Engineer: The target is a DUF4194 domain-containing protein from Pseudomonadota.

Target sequence: MLKTIQLTKLTKLGEIFQWLNSGKHINRLAEPVLWAELEQEQAQYELLFQQLGYRLRMDGRGFAWFHTDDANSNVSKATRNLALVLMVLFDFQADNHQQLGRFTDWLIDTPLLTAIFDKHRDLLQAESLDVDSMVQVYDSATRYGFAQAQAAGWRLLPAAARYLDHFQELAQRQQQDNQDNNEIELAETITEEDE

Starting minibinder: EEEDEFFFLNDEDLPFIFFELFALKFLYRIRRFQRSGDGDGEDNEEELRRLLRRFERFFERFLERFGGFDPERIDRFRSYLRAFRDLREQ

In silico complex, binder last:
Amino acid sequence: MLKTIQLTKLTKLGEIFQWLNSGKHINRLAEPVLWAELEQEQAQYELLFQQLGYRLRMDGRGFAWFHTDDANSNVSKATRNLALVLMVLFDFQADNHQQLGRFTDWLIDTPLLTAIFDKHRDLLQAESLDVDSMVQVYDSATRYGFAQAQAAGWRLLPAAARYLDHFQELAQRQQQDNQDNNEIELAETITEEDE
Amino acid sequence: EEEDEFFFLNDEDLPFIFFELFALKFLYRIRRFQRSGDGDGEDNEEELRRLLRRFERFFERFLERFGGFDPERIDRFRSYLRAFRDLREQ
């Protein structure tokens, strides 16, 4: 049976829609009042937004956004720059034996960004990034709900998992291939491809 | 310096973005390895070949999963593969 939407329960509808329609994320840790209503009335918000052409996504790690599946390949420079900055951060922290699943615990400050730049200098310079521009990327990330400003830098918000999940998938595949190839190729005389 | 650019992150773009960034990271590792490995060729050349083969397999697996995509992106990815093959043949 078709359910009726109870608008009197959606007291934050305008604020939630304006926030999400700007491309921002609602994180439980950063916008707890908006998150609480979204979570409490999730089925109603999903139905309402779907009728307007928006797909609400809520992740169990505590963030929400409007999903887009626009086939347009018009990727913004801001999106690519954030992906690059997060990739080198995740690489650096993994090399420093940090658990990537605890990424919201990391303080991202200028000494850390300087160390990352020194390690990834060639790649970052080729993409026209340095420590100052990485600072600007993190500032931009706070506007969309991927990071939160701190007194001495930033911390990532759970919504940054949208980037981390894809990074981890590729990094795990690369790590698996390296381990398998080293062990197998040392034992074998011929490299084989699937037929 | 604040940009008011509005954007929606599209999850379908992220695999391509990260794959391109991983490919660039591999490329710069290989170029750095070639610059540091001057003069002592046999073990360094074999390690370079292993790195290039692992990247090629990784790239081909990516194309198999995502090969029905935007031709412009496919052409860009092919140019990375060609660059890596050229490095291997040196």
């Amino acid at each position: 049976m078709l359910k009726t939407i109870q608008l009197t329960k959606l007291t934050k509808l305008g604020e939630i829609f304006q926030w999400l329609n700007s491309g921002k994320h609602i994180n439980r840790l950063a916008e707890p009042v908006l998150w609480a209503e979204l979570e409490q009335e999730q089925a109603q918000y999903e139905l309402l937004f779907q009728q307007l052409g928006y797909r609400l996504r809520m992740d169990g790690r505590g963030f929400a956004w409007f999903h887009t599946d626009d086939a347009n390949s018009n990727v913004s420079k801001a999106t690519r720059n954030l992906a690059l900055v997060l990739m080198v951060l995740f690489d650096f922290q993994a090399d420093n034996h940090q658990q990537l699943g605890r990424f919201t615990d990391w303080l991202i400050d200028t000494p850390l960004l300087t160390a990352i730049f020194d390690k990834h200098r060639d790649l970052l310079q080729a993409e026209s990034l340095d420590v100052d521009s990485m600072v600007q990327v993190y500032d931009s990330a706070t506007r969309y709900g991927f990071a939160q400003a701190q007194a001495a830098g930033w911390r990532l918000l759970p919504a940054a998992a949208r980037y981390l999940d894809h990074f981890q998938e590729l990094a795990q595949r690369q790590q698996q291939d390296n381990q398998d190839n080293n062990e197998i190729e040392l034992a074998e005389t011929i490299t084989e491809e699937d037929e | 310096e604040e940009e008011d650019e509005f954007f929606f992150l599209n999850d379908e773009d992220l695999p391509f973005i990260f794959f391109e960034l991983f490919a660039l990271k591999f490329l710069y590792r290989i170029r750095r390895f070639q610059r540091s490995g001057d003069g002592d060729g046999e073990d360094n050349e074999e390690e370079l070949r292993r790195l290039l083969r692992r990247f090629e397999r990784f790239f081909e697996r990516f194309l198999e999963r995502f090969g029905g995509f935007d031709p412009e992106r496919i052409d860009r990815f092919r140019s990375y593969l060609r660059a890596f093959r050229d490095l291997r043949e040196q």

Analyst: Every structure and binding outcome here is computed rather than measured.

Engineer: Should the binder substitutions F26→N and R54→Q go into affinity maturation?

Analyst: They are optional; predicted binding seems unaffected. In helix 1, N26 mostly gives up phenylalanine's packing on target Q174. In helix 2, Q54 leaves target N178 but hydrogen-bonds to N181 and N182, perhaps compensating. The starting sequence remains the working design.

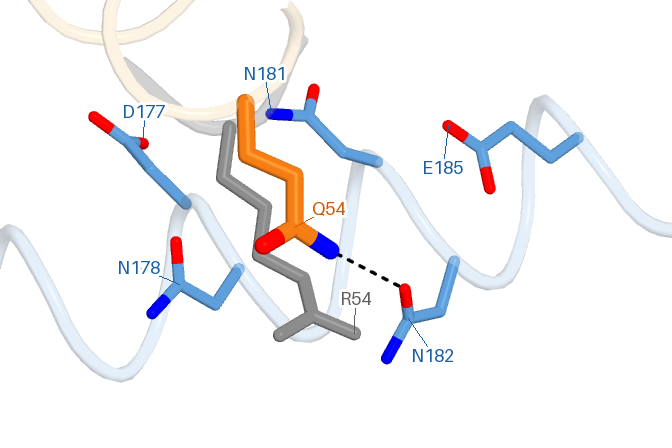
R54→Q near target N178, N181 and N182, with the old side chain gray, the new one orange and target residues blue. Each close-up shows one of several predicted models, with close polar atoms joined by dashes; only those that persist from model to model count as bonds in the text.

Engineer: Are F6→I, F19→Y and F69→R deleterious to binding?

Analyst: No, they are predicted to be advantageous, and all enter the working design. In helix 1, Y19 rests against target L170, which phenylalanine only grazed. In the loops, I6 loses packing on target N21 and S22, while R69 comes just within reach of S73 and V75. The tyrosine contact may help, but no substitution is isolated.

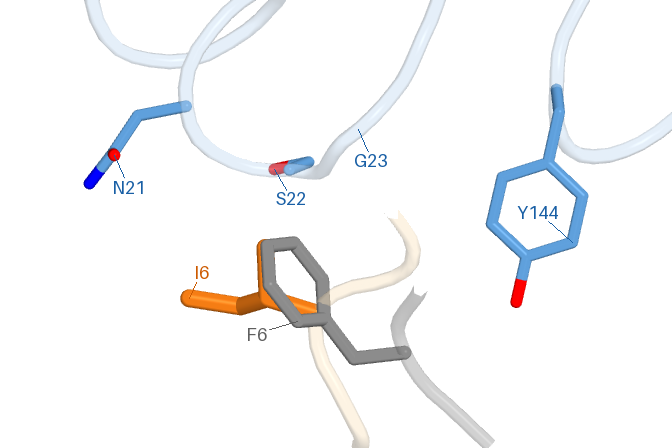
F6→I beside target N21, S22, G23 and Y144.

Engineer: Do E20→D and E89→N leave binding unchanged?

Analyst: No, predicted binding goes up, so both are kept. In helix 1, the shorter D20 retains the salt bridge to target R80. Position 89, in helix 3, has no lasting target contact either way. These contacts don't explain the gain.

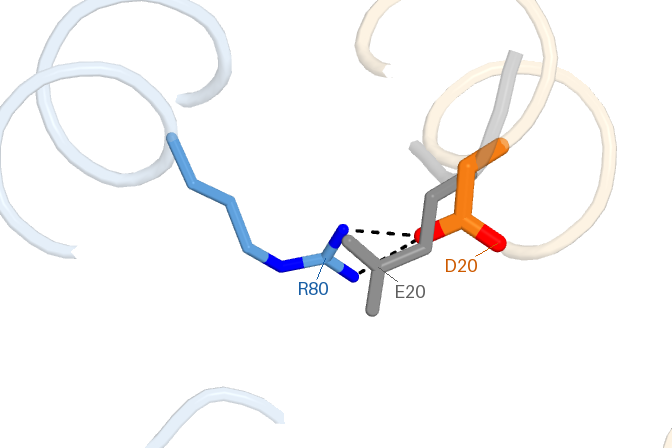
E20→D beside target R80.

Engineer: Consider I17→R and R50→K. Do they raise, lower or preserve binding?

Analyst: They lower it sharply in the prediction, and are dropped. I17, in helix 1, packs against target T79 and R80. Arginine loses that fit and puts positive charge beside R80, a likely source of repulsion. K50, in helix 2, still touches target E185 but loses the salt bridge, which may also matter.

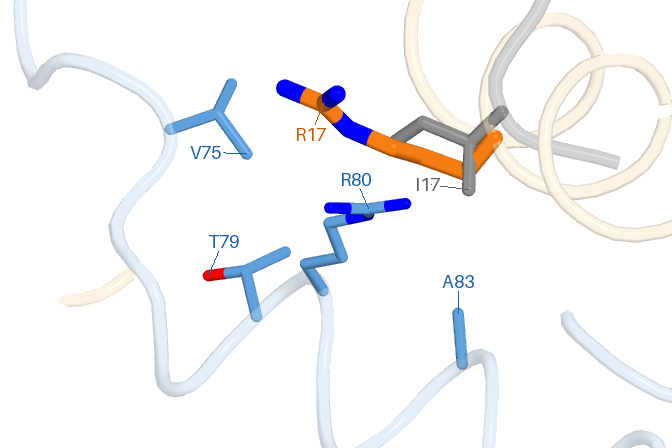
I17→R among target V75, T79, R80 and A83.

Engineer: Should K25→L and F58→L go forward?

Analyst: No, they seem to undermine predicted binding severely. K25, in helix 1, lies against target M87 and L123 and pairs with D91; leucine only brushes them, though binder R29 picks up D91. In helix 2, L58 scarcely reaches target L170, where phenylalanine packed. Both replacements may be too short.

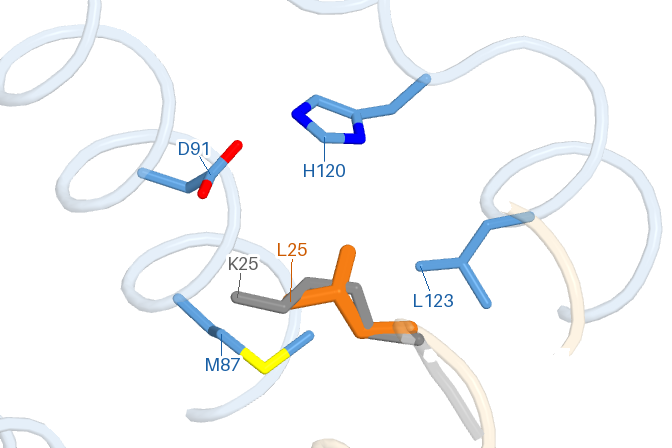
K25→L near target M87, D91, H120 and L123.

Engineer: Would N10→R and L14→Y harm binding?

Analyst: Yes, the predicted harm is large, so neither stays. In the opening loop, R10 touches target D69 but loses asparagine's hydrogen bond to the D70 backbone. In helix 1, Y14 adds target R162 to leucine's partners, Y163 and H166. Meanwhile binder L9 loses target F146 and Y163, suggesting that extra bulk displaces the loop.

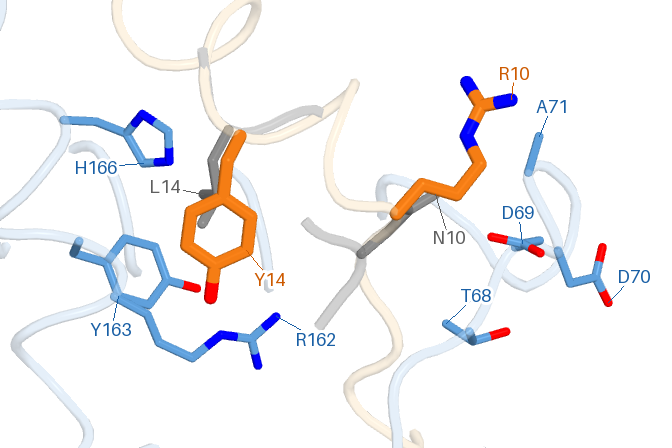
L14→Y and N10→R near target D69, D70, R162, Y163 and H166.

Engineer: Is binding unchanged by F8→N and D13→S?

Analyst: Yes, it is predicted to be about the same, and the working design stands. N8 abandons the loop's packing on target N21 and G23, while S13, in helix 1, merely grazes target V75. The ring at position 8 appears dispensable here.

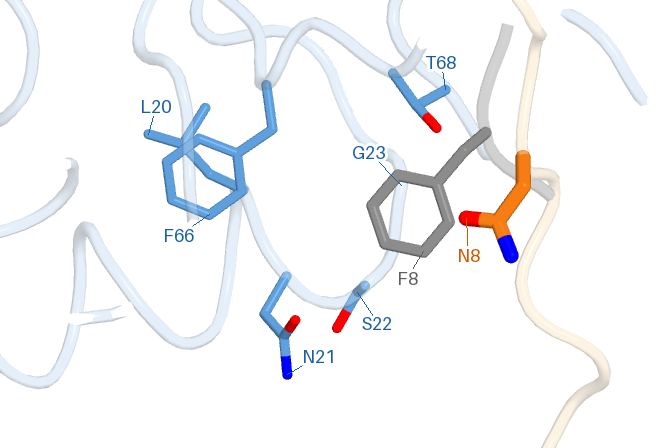
F8→N near target N21, G23 and F66.

Engineer: Consider F26→N and R54→Q on the current working design. Which way does binding move?

Analyst: Up, in this prediction, and both are carried forward. N26 replaces packing on target Q174 with a hydrogen bond. Q54 keeps arginine's hydrogen bond to target N178 and adds one to Q174. Amides can both donate and accept hydrogen bonds, which suits these partners. The same pair was neutral earlier, so its benefit seems to depend on the surrounding sequence.

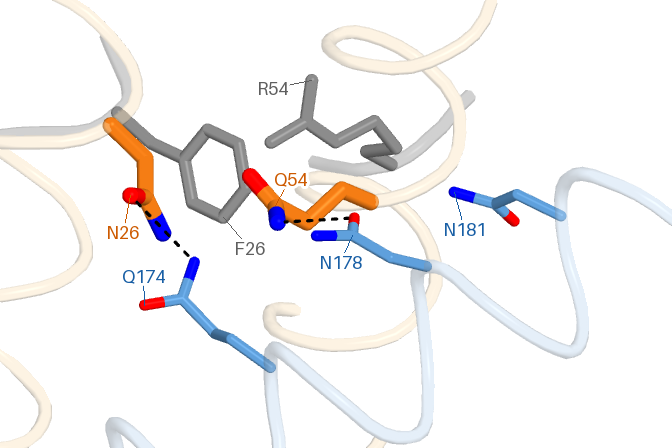
R54→Q and F26→N beside target Q174, N178 and N181.

Engineer: Do F18→D and Y19→F belong in the maturation round?

Analyst: No, predicted binding falls drastically, and the model cannot place the binder reliably. In helix 1, F18 sits among target A83, Y163, H166 and F167, and Y19 covers L170. Earlier designs accommodated F19, so the likelier cause is aspartate's charge in a largely hydrophobic pocket.

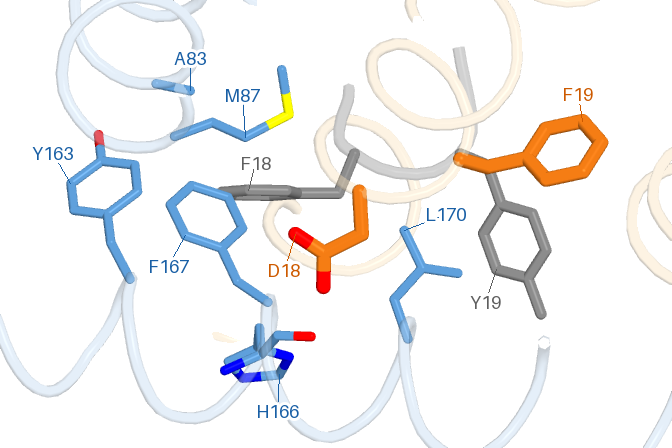
F18→D and Y19→F with target A83, Y163, H166, F167 and L170.

Engineer: Are R49→H and R50→Y deleterious?

Analyst: Yes, predicted binding is weaker, and they are left out. Both lie in helix 2. Position 49 has no persistent target contact, and Y50 keeps the hydrogen bond to target N178 while adding packing. Those contacts don't account for the decline, though losing positive charge near an acidic stretch of the target might.

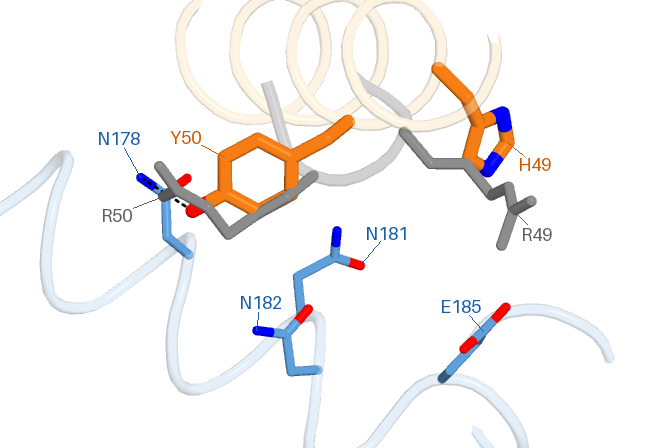
R50→Y and R49→H near target N178, N181, N182 and E185.

Engineer: Do G41→D and R53→N leave binding as it is?

Analyst: Yes, the prediction is about level, so the working design stays. Within helix 2, position 41 remains off the interface, and N53 loses arginine's packing and salt bridge with target E185. That pairing seems expendable, perhaps because exposed charges are already well served by water.

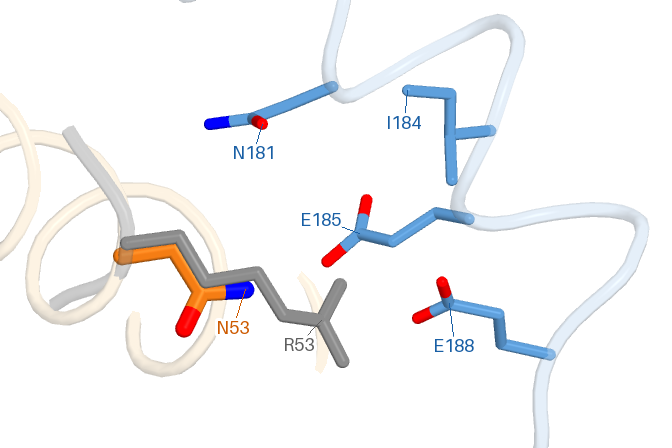
R53→N near target N181, I184 and E185.

Engineer: Consider E3→D and N10→S. What happens to binding?

Analyst: It is predicted to be preserved, and neither is adopted. Loop position 3 stays clear of the target. S10 loses packing on target D69 but keeps the hydrogen bond to the D70 backbone, which arginine lacked. A small polar side chain appears sufficient.

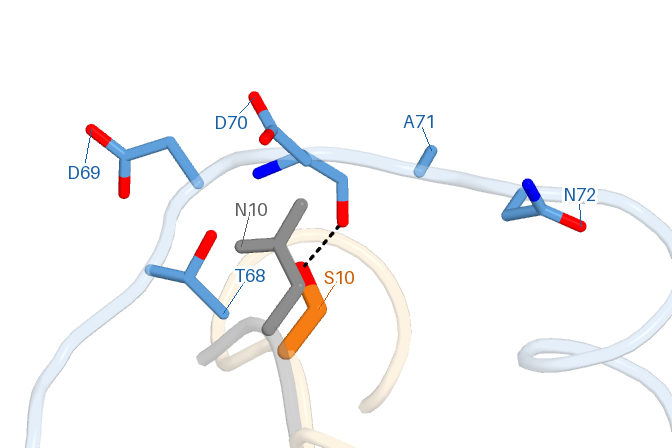
N10→S beside target T68, D69 and D70.

Engineer: Should R32→Y with R53→N go into the round?

Analyst: No, the pair seems to undermine predicted binding. In helix 1, Y32 loses arginine's hydrogen bond to the target K119 backbone. N53 trades target E185 for packing on N181. Since R53→N was tolerated alongside G41→D, suspicion falls on position 32.

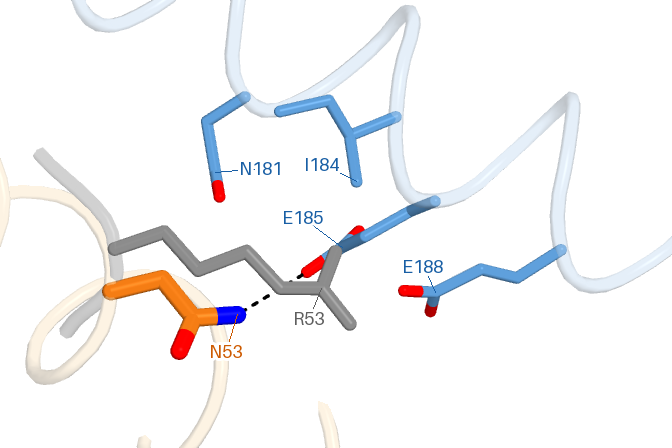
R53→N with target N181, I184 and E185.

Engineer: Are K25→M and G39→P harmful to binding?

Analyst: No, they are predicted to be neutral, leaving the working design unchanged. M25 loses the salt bridge to target D91, which binder R29 takes over, and packs on target M87, D91, H120 and L123. Its longer, flexible chain may reach where leucine could not. Loop position 39 stays off the interface.

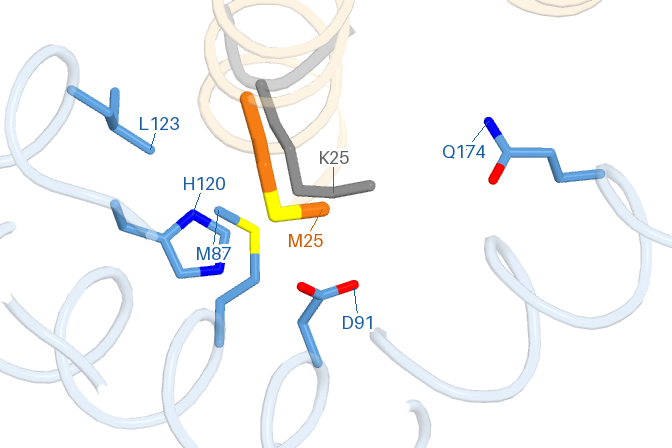
K25→M among target M87, D91, H120 and L123.

Engineer: Do K25→R and E46→Q leave binding unchanged?

Analyst: Yes, essentially unchanged in the model, so they aren't retained. R25 keeps lysine's packing on target M87 and salt bridge to D91, adding a hydrogen bond to Q174. Q46, in helix 2, loses only a glancing contact with target E185. Either long, basic residue seems to suit position 25.

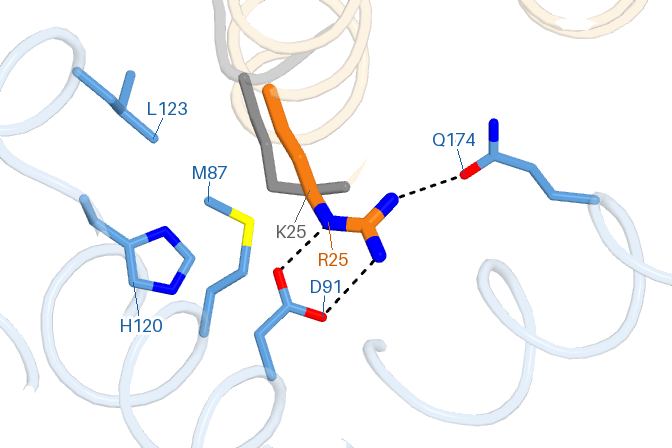
K25→R near target M87, D91 and Q174.

Engineer: Consider I6→Q and D20→Q. Is binding raised, lowered or preserved?

Analyst: Greatly lowered, by prediction, and both are discarded. Q6 leaves target S22 and makes a backbone hydrogen bond to S76, suggesting a shifted loop. Q20 holds target R80 with a hydrogen bond instead of a salt bridge. Losing that charge attraction is a plausible cost, but the loop may share the blame.

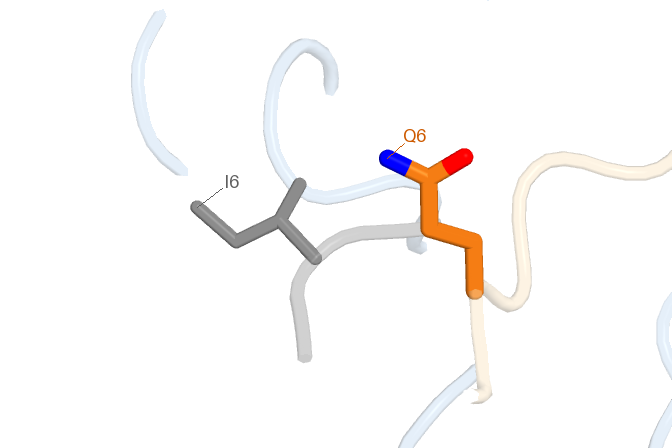
I6→Q with the old binder laid onto the new pose and no target residue near enough to draw.

Engineer: Should D11→E, D13→N and K25→M go into maturation?

Analyst: No, together they appear to weaken predicted binding. In helix 1, E11 retains target H67 and R162 and reaches W65, but binder L9 loses its backbone hydrogen bond to R162. N13 stays uninvolved, and M25 again swaps its salt bridge for broader packing. The longer acid may be responsible, although L9 also lost that bond in the neutral M25 design, so the cause is uncertain.

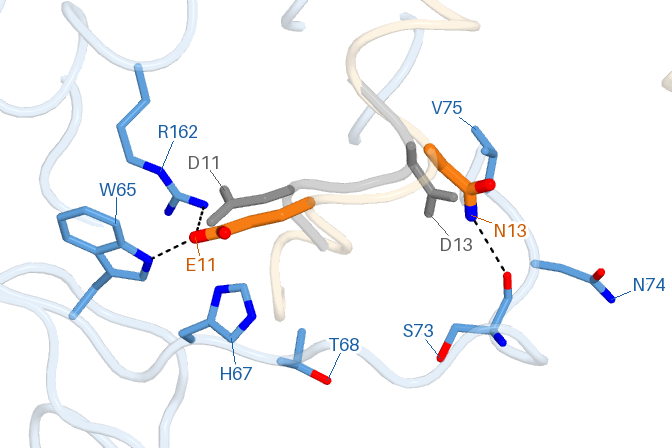
D11→E and D13→N near target W65, H67, V75 and R162.

Engineer: Are E5→A and L14→I deleterious?

Analyst: Yes, binding is predicted to decline, so they are set aside. A5 loses the loop's backbone hydrogen bond to target Y144. I14 still packs on target Y163 and H166 and adds R162, yet binder N26 and R32 lose hydrogen bonds farther along helix 1. Isoleucine's branching near the backbone may shift the helix, though the loop substitution could matter too.

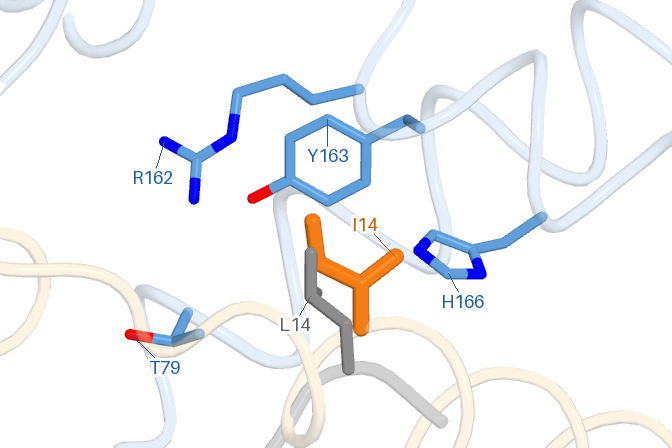
L14→I among target T79, R162, Y163 and H166.

Engineer: Which design is best overall?

Analyst: The working design carrying F6→I, F19→Y, E20→D, F26→N, R54→Q, F69→R and E89→N. It is predicted to bind far better than the start, with a confidently modelled interface.

Final sequence: EEEDEIFFLNDEDLPFIFYDLFALKNLYRIRRFQRSGDGDGEDNEEELRRLLRQFERFFERFLERFGGRDPERIDRFRSYLRAFRDLRNQ

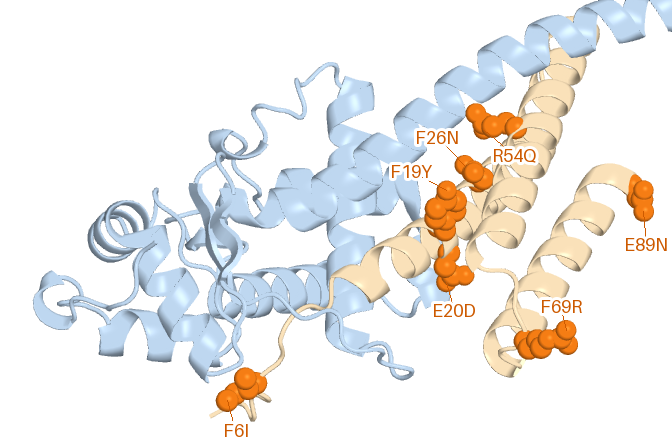
The final complex, with the target pale blue, the binder pale orange and side chains that differ from the start as orange spheres.

Engineer: What does this target want from a binder?

Analyst: The predictions favor a hydrophobic face on helix 1. Binder L14, I17, F18, L21 and F22 cover the surface formed by target T79, A83, L84, M87, Y163, H166 and F167, with Y19 against L170. In the loop, binder L9 sits against target F146 and Y163.

Around that core, they favor matched polar partners: binder D11 for target R162, an acid at 20 for R80, and amides at 26 and 54 for Q174 and N178. Position 10 suits a small hydrogen-bonding residue, 25 a long side chain, preferably basic, and 32 an arginine reaching the target K119 backbone. Binder positions 8 and 53 look more forgiving.

They disfavor charge at binder positions 17 and 18, removing the acid at 20, arginine at 10, and tyrosine or isoleucine at 14. Each of these came with another substitution, so the individual preferences remain inferences.